# Side-chain replacements in a nanobody directed at YtxJ

The target was the bacillithiol system protein YtxJ from Bacillaceae.

Target sequence: MDAVVIQTREEFEQLSNQYQNFILFKHSLTCPISAEAKREFDLFCKETDTPVFILYVQKARDLSNEIAFLYSVKHESPQILIFKNNQVIWSDSHSNIKHDLITRQVEQTLK

Starting nanobody, numbered sequentially rather than by an antibody scheme: QVQLQESGGGLVQPGGSLRLSCAASGTGVSLDYMGWYRQAPGKERELVASINSGEGPYYAESVEGRFTISRDNVKNTLYLQMNSLKPEDTAMYYCRDARSGSWGQGTQVTVSS

The two are predicted to dock like this:
Amino acid sequence: MDAVVIQTREEFEQLSNQYQNFILFKHSLTCPISAEAKREFDLFCKETDTPVFILYVQKARDLSNEIAFLYSVKHESPQILIFKNNQVIWSDSHSNIKHDLITRQVEQTLK
Amino acid sequence: QVQLQESGGGLVQPGGSLRLSCAASGTGVSLDYMGWYRQAPGKERELVASINSGEGPYYAESVEGRFTISRDNVKNTLYLQMNSLKPEDTAMYYCRDARSGSWGQGTQVTVSS
Repeated sequence: MDAVVIQTREEFEQLSNQYQNFILFKHSLTCPISAEAKREFDLFCKETDTPVFILYVQKARDLSNEIAFLYSVKHESPQILIFKNNQVIWSDSHSNIKHDLITRQVEQTLK
Repeated sequence: QVQLQESGGGLVQPGGSLRLSCAASGTGVSLDYMGWYRQAPGKERELVASINSGEGPYYAESVEGRFTISRDNVKNTLYLQMNSLKPEDTAMYYCRDARSGSWGQGTQVTVSS
């Protein structure tokens, strides 16, 4: 499944109203650690049926920071977040973003 | 039970300044995840500034360099210093505690020549 790009608060509100369970990846276009995390995220996306979304921190700065505020989660980039029922139930960042860990967390929290 | 009360709004000319206050009270009050939102007529509320625990403050691009968020943990009060105000800053300003989900009742800021 290809991740859907979001940039605006309105786009995030639409997906959060439509899906009780989804995954958001925050990607930095200029960071080598984020490029590696993006590769791992893309590997995960190929195998999942969970809705997957991506924002680019440089282009969606306001949205990225509002999500951190609303869900009381420290902002990181790269960062992956699992949403269930309008809550962030798991997140990880930087070099910890691995496709097999994401898969295990989805199985434990969403399945 | 967190209660929030904003004050300090008013009418000001373009280029002017205002300082908003948000007094927090009740049990379990914490200023760890506090923010200022604004809502202009016909628009949705938008986050303009926030303090998140362990991080520096965040500002929306539209207000960065002009607004400063701060807090006084002794008085349980959040502040928003607004400088170089523009007509586009005209809105009802709300304080929010993200952890409890509480909102204040709002204070009106009107920037008009």

All structures and changes in binding were computational predictions, and none was confirmed by measurement.

## The CDR surface around target Phe69 and Ser72

The first design changed asparagine 52 to histidine in the binder's CDR2, where the asparagine had only grazed target Ala68 and Phe69. When this replacement was introduced, predicted binding improved. His52 rested against both of these helical residues, and binder Tyr33 gained a contact with target Phe69. The larger, flat imidazole ring probably bridged a gap that the amide had left open. This design became the incumbent, the best so far and the basis for further replacements.

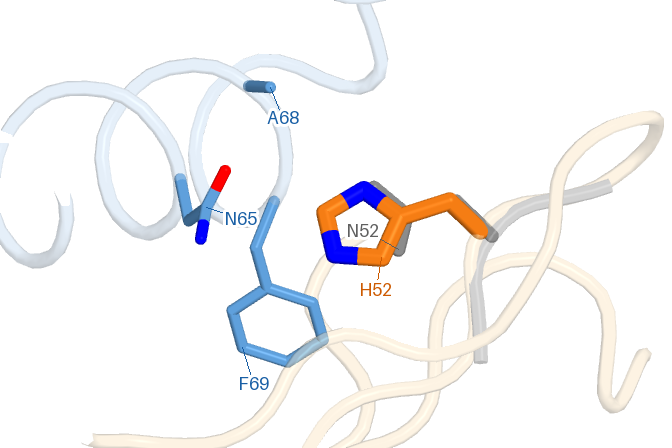
Asparagine 52 to histidine beside target Asn65, Ala68 and Phe69, with the old side chain in gray, the new one in orange and target residues in blue. Each close-up shows one of several predicted models, with close polar atoms joined by dashes; some don't hold up in repeat predictions, and the text doesn't count them.

In CDR1, glycine 35 to aspartate altered a binder position at the fringe of target Phe69. The prediction was that this replacement would severely compromise binding. No reliable bound arrangement emerged, so the cause could only be inferred: a carboxylate beside a phenyl ring may have lacked both room and a polar partner.

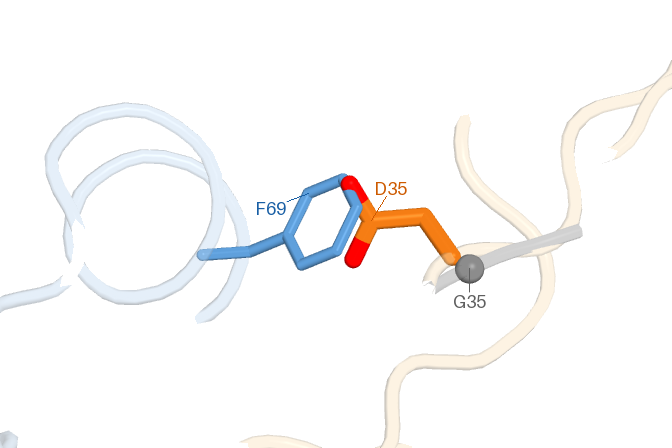
Glycine 35 to aspartate, superimposed on the incumbent's pose, beside target Phe69.

The next design changed arginine 99 to glutamate in the binder's CDR3, where the arginine had made only marginal contact with target Ser72. Predicted affinity weakened greatly. Glu99 remained just as marginal, while binder Glu61 gained a contact with target Arg61 and binder Glu55 lost its hydrogen bond to the backbone of target His75. These shifts hardly explained so large a loss, although the charge reversal may have been unfavorable near a site bearing several acidic residues.

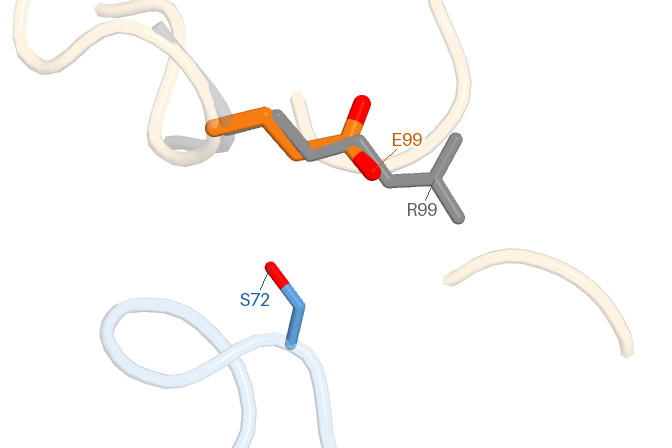
Arginine 99 to glutamate beside target Ser72.

Glycine 35 to alanine was then paired with serine 50 to glutamine. Both binder residues had faced target Phe69, the glycine just within reach and the serine lying against it. The computed verdict was greatly reduced binding. The nanobody could not be placed with confidence, perhaps because the added bulk crowded the phenyl ring, but neither replacement could be blamed individually.

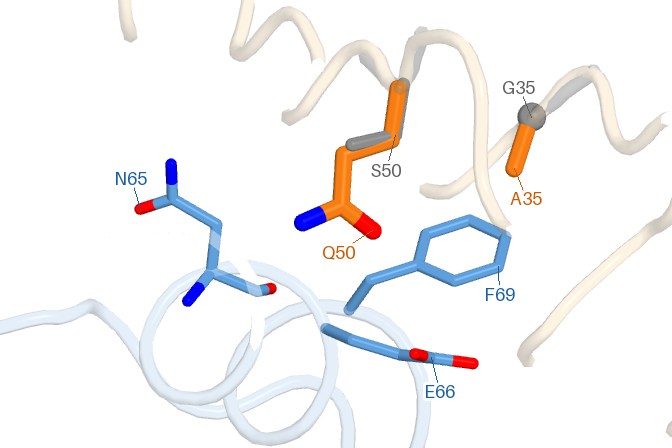
Glycine 35 to alanine and serine 50 to glutamine, overlaid on the incumbent's pose, with target Asn65, Glu66 and Phe69.

Another design combined glutamate 55 to threonine with alanine 98 to tryptophan. Binder Glu55 had lain against target Lys74 and hydrogen-bonded to the backbone of target His75, while binder Ala98 had contacted target Phe69 and Leu70. When the pair entered the incumbent, predicted binding declined steeply, and no dependable complex was obtained. An indole may have been too large for a space that suited a methyl group, though the shorter side chain at position 55 could also have contributed.

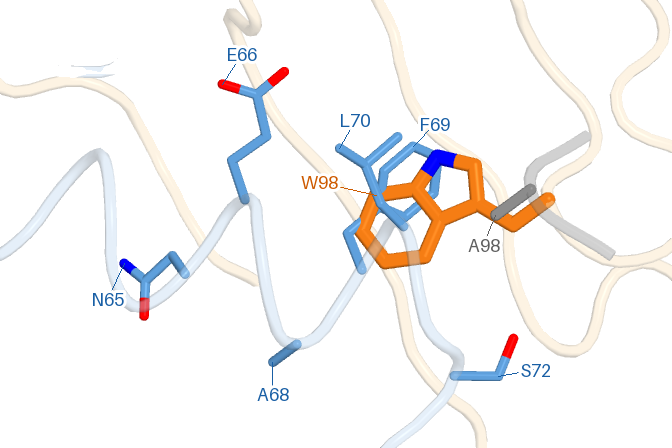
Alanine 98 to tryptophan, superimposed on the incumbent's pose, near target Phe69, Leu70 and their neighbors.

Tyrosine 33 to glutamate and methionine 34 to phenylalanine were made together in the binder's CDR1. The tyrosine had leaned on target Phe69 and Ser72, whereas the methionine had scarcely reached Phe69. With both replacements, binding was expected to be badly compromised. The bound geometry was uncertain, but exchanging an aromatic contact for a charge was a plausible cause. Residue 34 usually points into the nanobody core, so the phenylalanine might also have disturbed the loop.

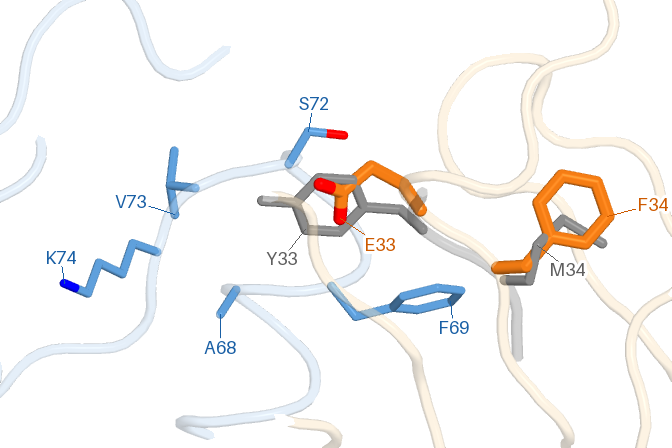
Tyrosine 33 to glutamate and methionine 34 to phenylalanine, with target Ala68, Phe69, Ser72, Val73 and Lys74.

## Along the target helix from Arg61 toward Ser72

Serine 50 to arginine was combined with tyrosine 59 to leucine. Binder Ser50 had contacted target Phe69, and binder Tyr59 had formed a backbone hydrogen bond with target Arg61. The pair sharply weakened predicted affinity and left the nanobody without a well-defined position. A backbone bond need not depend on its side chain, so the long, charged arginine beside the phenyl ring was the likelier cause, although it was not tested alone.

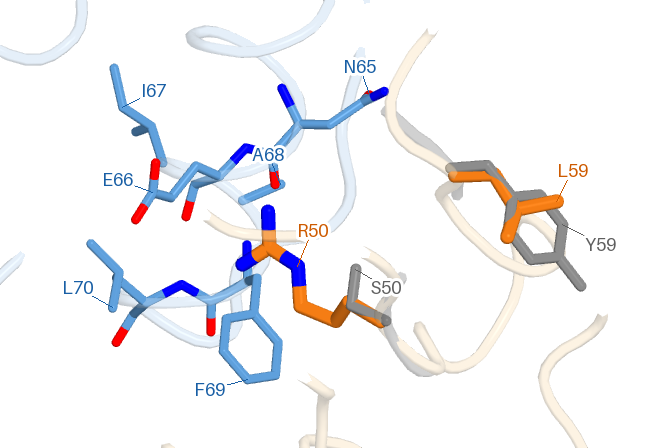
Serine 50 to arginine and tyrosine 59 to leucine, overlaid on the incumbent's pose, with target residues Asn65 through Leu70.

A single replacement, tyrosine 59 to proline, altered the same binder residue whose backbone had bonded to target Arg61. The modelled verdict was essentially unchanged binding, and the incumbent was retained. Pro59 kept the bond, and new contacts formed between binder Ser53 and target Lys74 and between binder Glu61 and target Asp62. However, binder Arg45 lost its backbone hydrogen bond to target Arg9, and binder Glu55 released target Lys74 and His75. The gains and losses may have roughly cancelled.

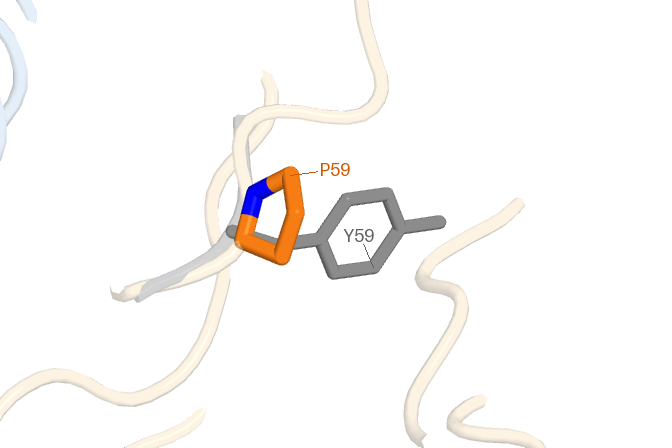
Tyrosine 59 to proline, with no target residue near enough to be drawn.

Arginine 99 to leucine returned to the CDR3 residue that had only brushed target Ser72. When leucine was introduced, predicted binding fell far below that of the incumbent, and no trustworthy complex resulted. Since a neutral residue had now fared poorly as well as an acidic one, added negative charge could not be the whole explanation. Binder Arg99 may have supplied long-range attraction or supported the shape of CDR3, but its contacts established neither role.

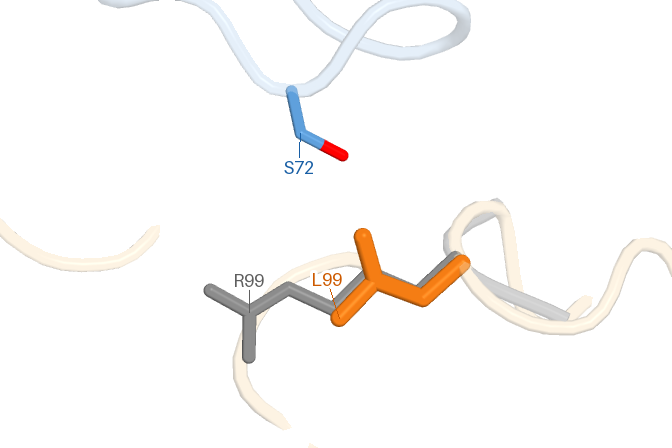
Arginine 99 to leucine, superimposed on the incumbent's pose, beside target Ser72.

The following design joined glycine 35 to tyrosine with tyrosine 59 to isoleucine, at binder positions that had respectively skirted target Phe69 and bonded through the backbone to target Arg61. These replacements were predicted to impair binding severely. No convincing arrangement of the two proteins was found. Crowding at position 35 would have fitted the earlier results there, although a cost from the isoleucine could not be excluded.

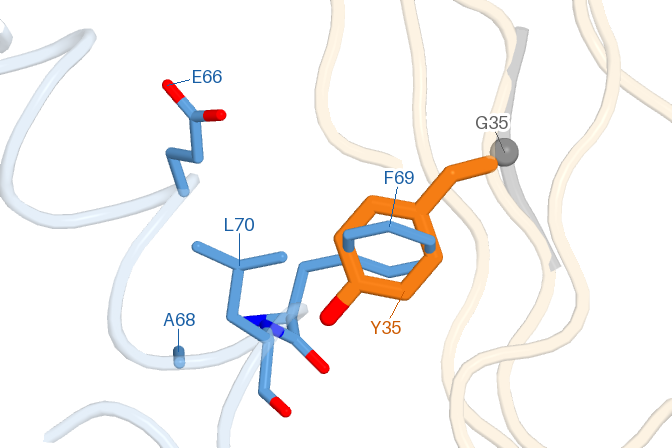
Glycine 35 to tyrosine, overlaid on the incumbent's pose, with target Glu66, Ala68, Phe69 and Leu70.

Tyrosine 33 to threonine was next made with serine 50 to isoleucine. Both original binder residues had touched target Phe69, and the tyrosine had also reached target Ser72. Computed affinity was much weaker. Thr33 kept contact with target Phe69 but not Ser72, and Ile50 met target Asn65 and Phe69. Elsewhere, binder Leu47 parted from target Phe69, binder His52 parted from target Ala68, and binder Glu55 lost its bond to target His75. The isoleucine may have wedged its neighbors away while the threonine covered less surface than the ring, but their effects were not separable.

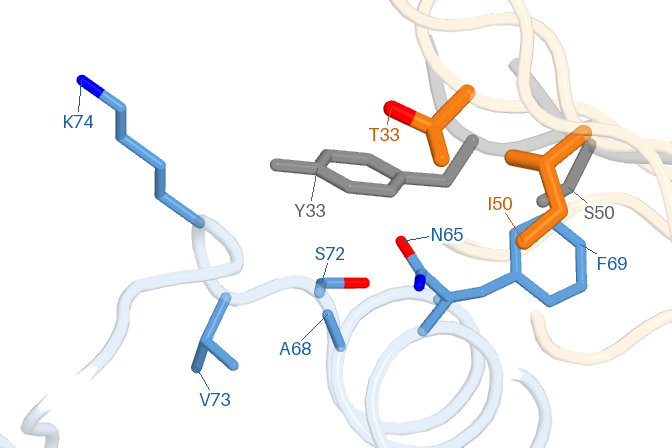
Tyrosine 33 to threonine and serine 50 to isoleucine, with target residues including Asn65, Ala68, Phe69 and Ser72.

Glycine 35 to tryptophan was then examined alone, again at the binder position bordering target Phe69. The predicted verdict was a large reduction in binding, with no credible bound structure. Every design that put a side chain here, whether small, acidic or aromatic, had fared much worse, although only aspartate and tryptophan were tested in isolation. The simplest inference was that glycine left the space needed by the target's phenyl ring.

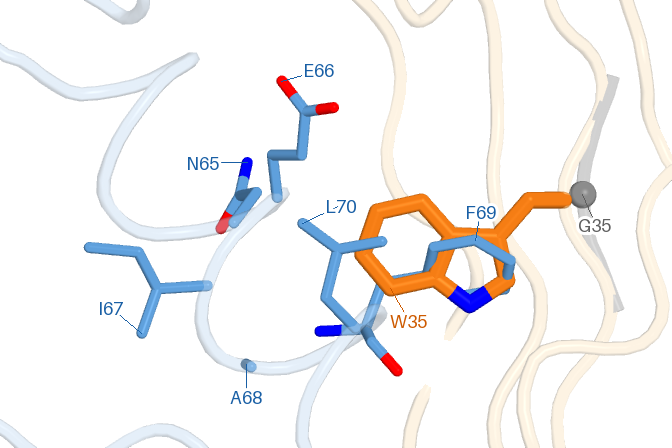
Glycine 35 to tryptophan, superimposed on the incumbent's pose, with target residues Asn65 through Leu70.

## The CDR2 edge facing target Arg61, Asn65 and His75

Tyrosine 59 to phenylalanine removed the hydroxyl from the binder residue whose backbone had engaged target Arg61. When it was introduced, predicted binding held about steady, and the replacement was not carried forward. The backbone bond persisted, binder Glu44 and Glu61 gained contacts with target Glu10 and Arg61 respectively, and binder Glu55 lost its bond to target His75. Together with the proline result, this suggested that position 59 acted mainly through its main chain.

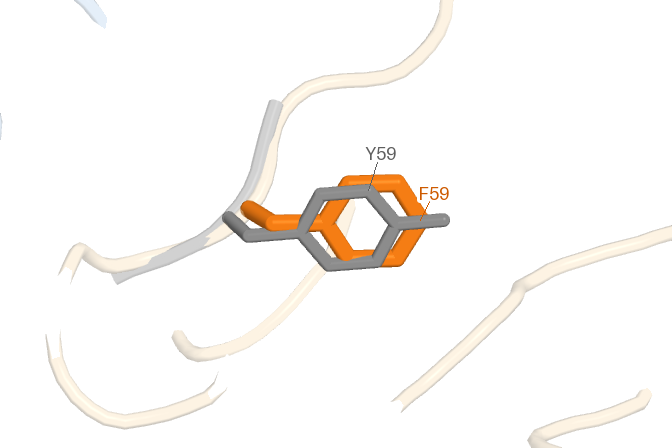
Tyrosine 59 to phenylalanine, with no target residue within drawing distance.

At the adjacent binder position, tyrosine 58 to valine replaced a ring that had rested on target Asn65. The calculation indicated that binding would probably be greatly compromised, and it gave no reliable placement of the nanobody. The short, branched valine may have been unable to reach the asparagine or to complement its polar surroundings.

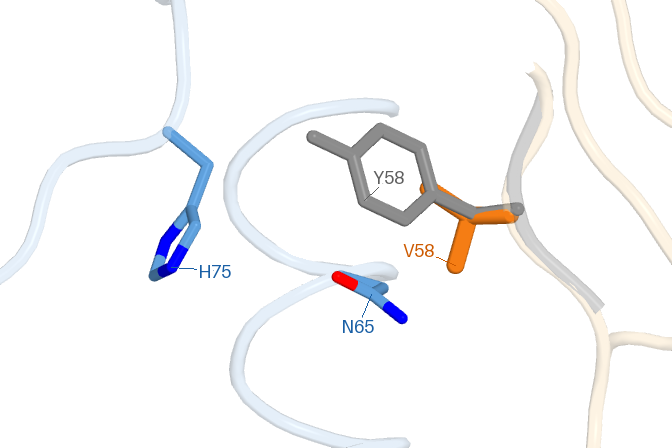
Tyrosine 58 to valine, overlaid on the incumbent's pose, with target Asn65 and His75.

Tyrosine 58 to glutamine exchanged the same ring, lying on target Asn65, for a flexible amide. This left predicted affinity about as it was, and the incumbent stood. Gln58 preserved the contact, and binder Glu61 gained one with target Arg61. An aromatic ring therefore seemed dispensable here. Reach and a polar tip, which tyrosine and glutamine share and valine lacks, better accounted for the results.

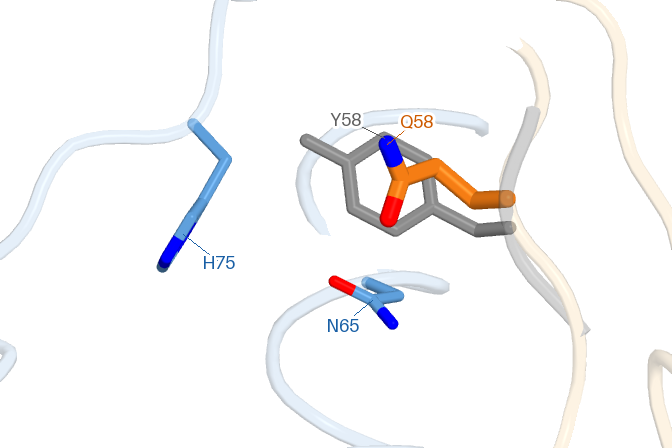
Tyrosine 58 to glutamine beside target Asn65 and His75.

Glutamate 55 to aspartate was combined with tyrosine 59 to proline. Binder Glu55 had contacted target Lys74 and the backbone of target His75, and binder Tyr59 had made the backbone bond to target Arg61. The computed verdict was improved binding, and this design became the incumbent. Asp55 only skimmed target Lys74 and His75, while Pro59 retained its bond. Binder Glu61 settled against target Arg61 and Asp62, and binder Ala98 lost contact with target Leu70. Proline alone had been neutral, so the gain presumably arose from the aspartate or from the combination. A shorter acid and a stiffer backbone may have seated this edge better on the helix, though the contacts did not settle the matter.

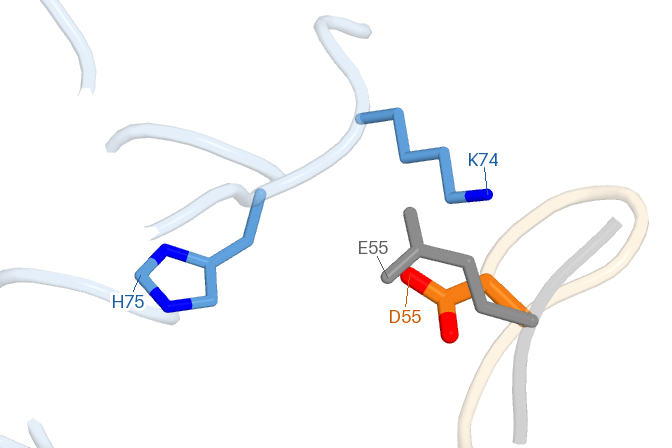
Glutamate 55 to aspartate beside target Lys74 and His75.

## The interface as a whole

The best design carried asparagine 52 to histidine, glutamate 55 to aspartate and tyrosine 59 to proline. It was predicted to bind far better than the starting nanobody, and its interface was modelled with confidence.

Final sequence: QVQLQESGGGLVQPGGSLRLSCAASGTGVSLDYMGWYRQAPGKERELVASIHSGDGPYPAESVEGRFTISRDNVKNTLYLQMNSLKPEDTAMYYCRDARSGSWGQGTQVTVSS

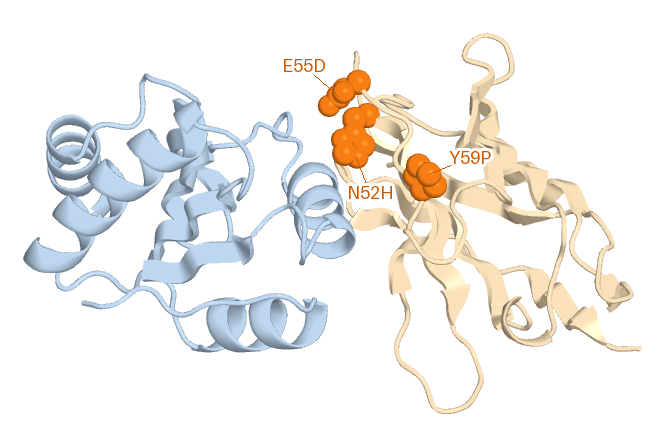
The final complex, with the target in pale blue, the binder in pale orange and side chains that differ from the start as orange spheres.

Above all, the predictions favored a close-fitting pocket for target Phe69, lined by binder Tyr33, Tyr37, Leu47, Ser50, His52, Arg96 and Ala98. They preferred rings at binder positions 33 and 52, glycine at 35 and small residues at 50 and 98, although the evidence for 33, 50 and 98 came only from paired replacements. Polar contacts, whose binder residues were never varied, extended the interface: binder Tyr37 hydrogen-bonded to target Glu66, binder Glu44 and Glu64 formed salt bridges with target Arg9 and Arg61 respectively, and binder Arg45 and Glu61 made backbone bonds to target Arg9 and Asp62.

At the binder's periphery, the predictions favored a long side chain with a polar tip at 58, a preserved backbone bond at 59, and aspartate at 55 in company with Pro59. They argued against adding bulk or charge at the small residues around target Phe69, shortening binder residue 58 to a nonpolar stub, or treating binder Gly35 and Arg99 as free to change merely because they made so little contact.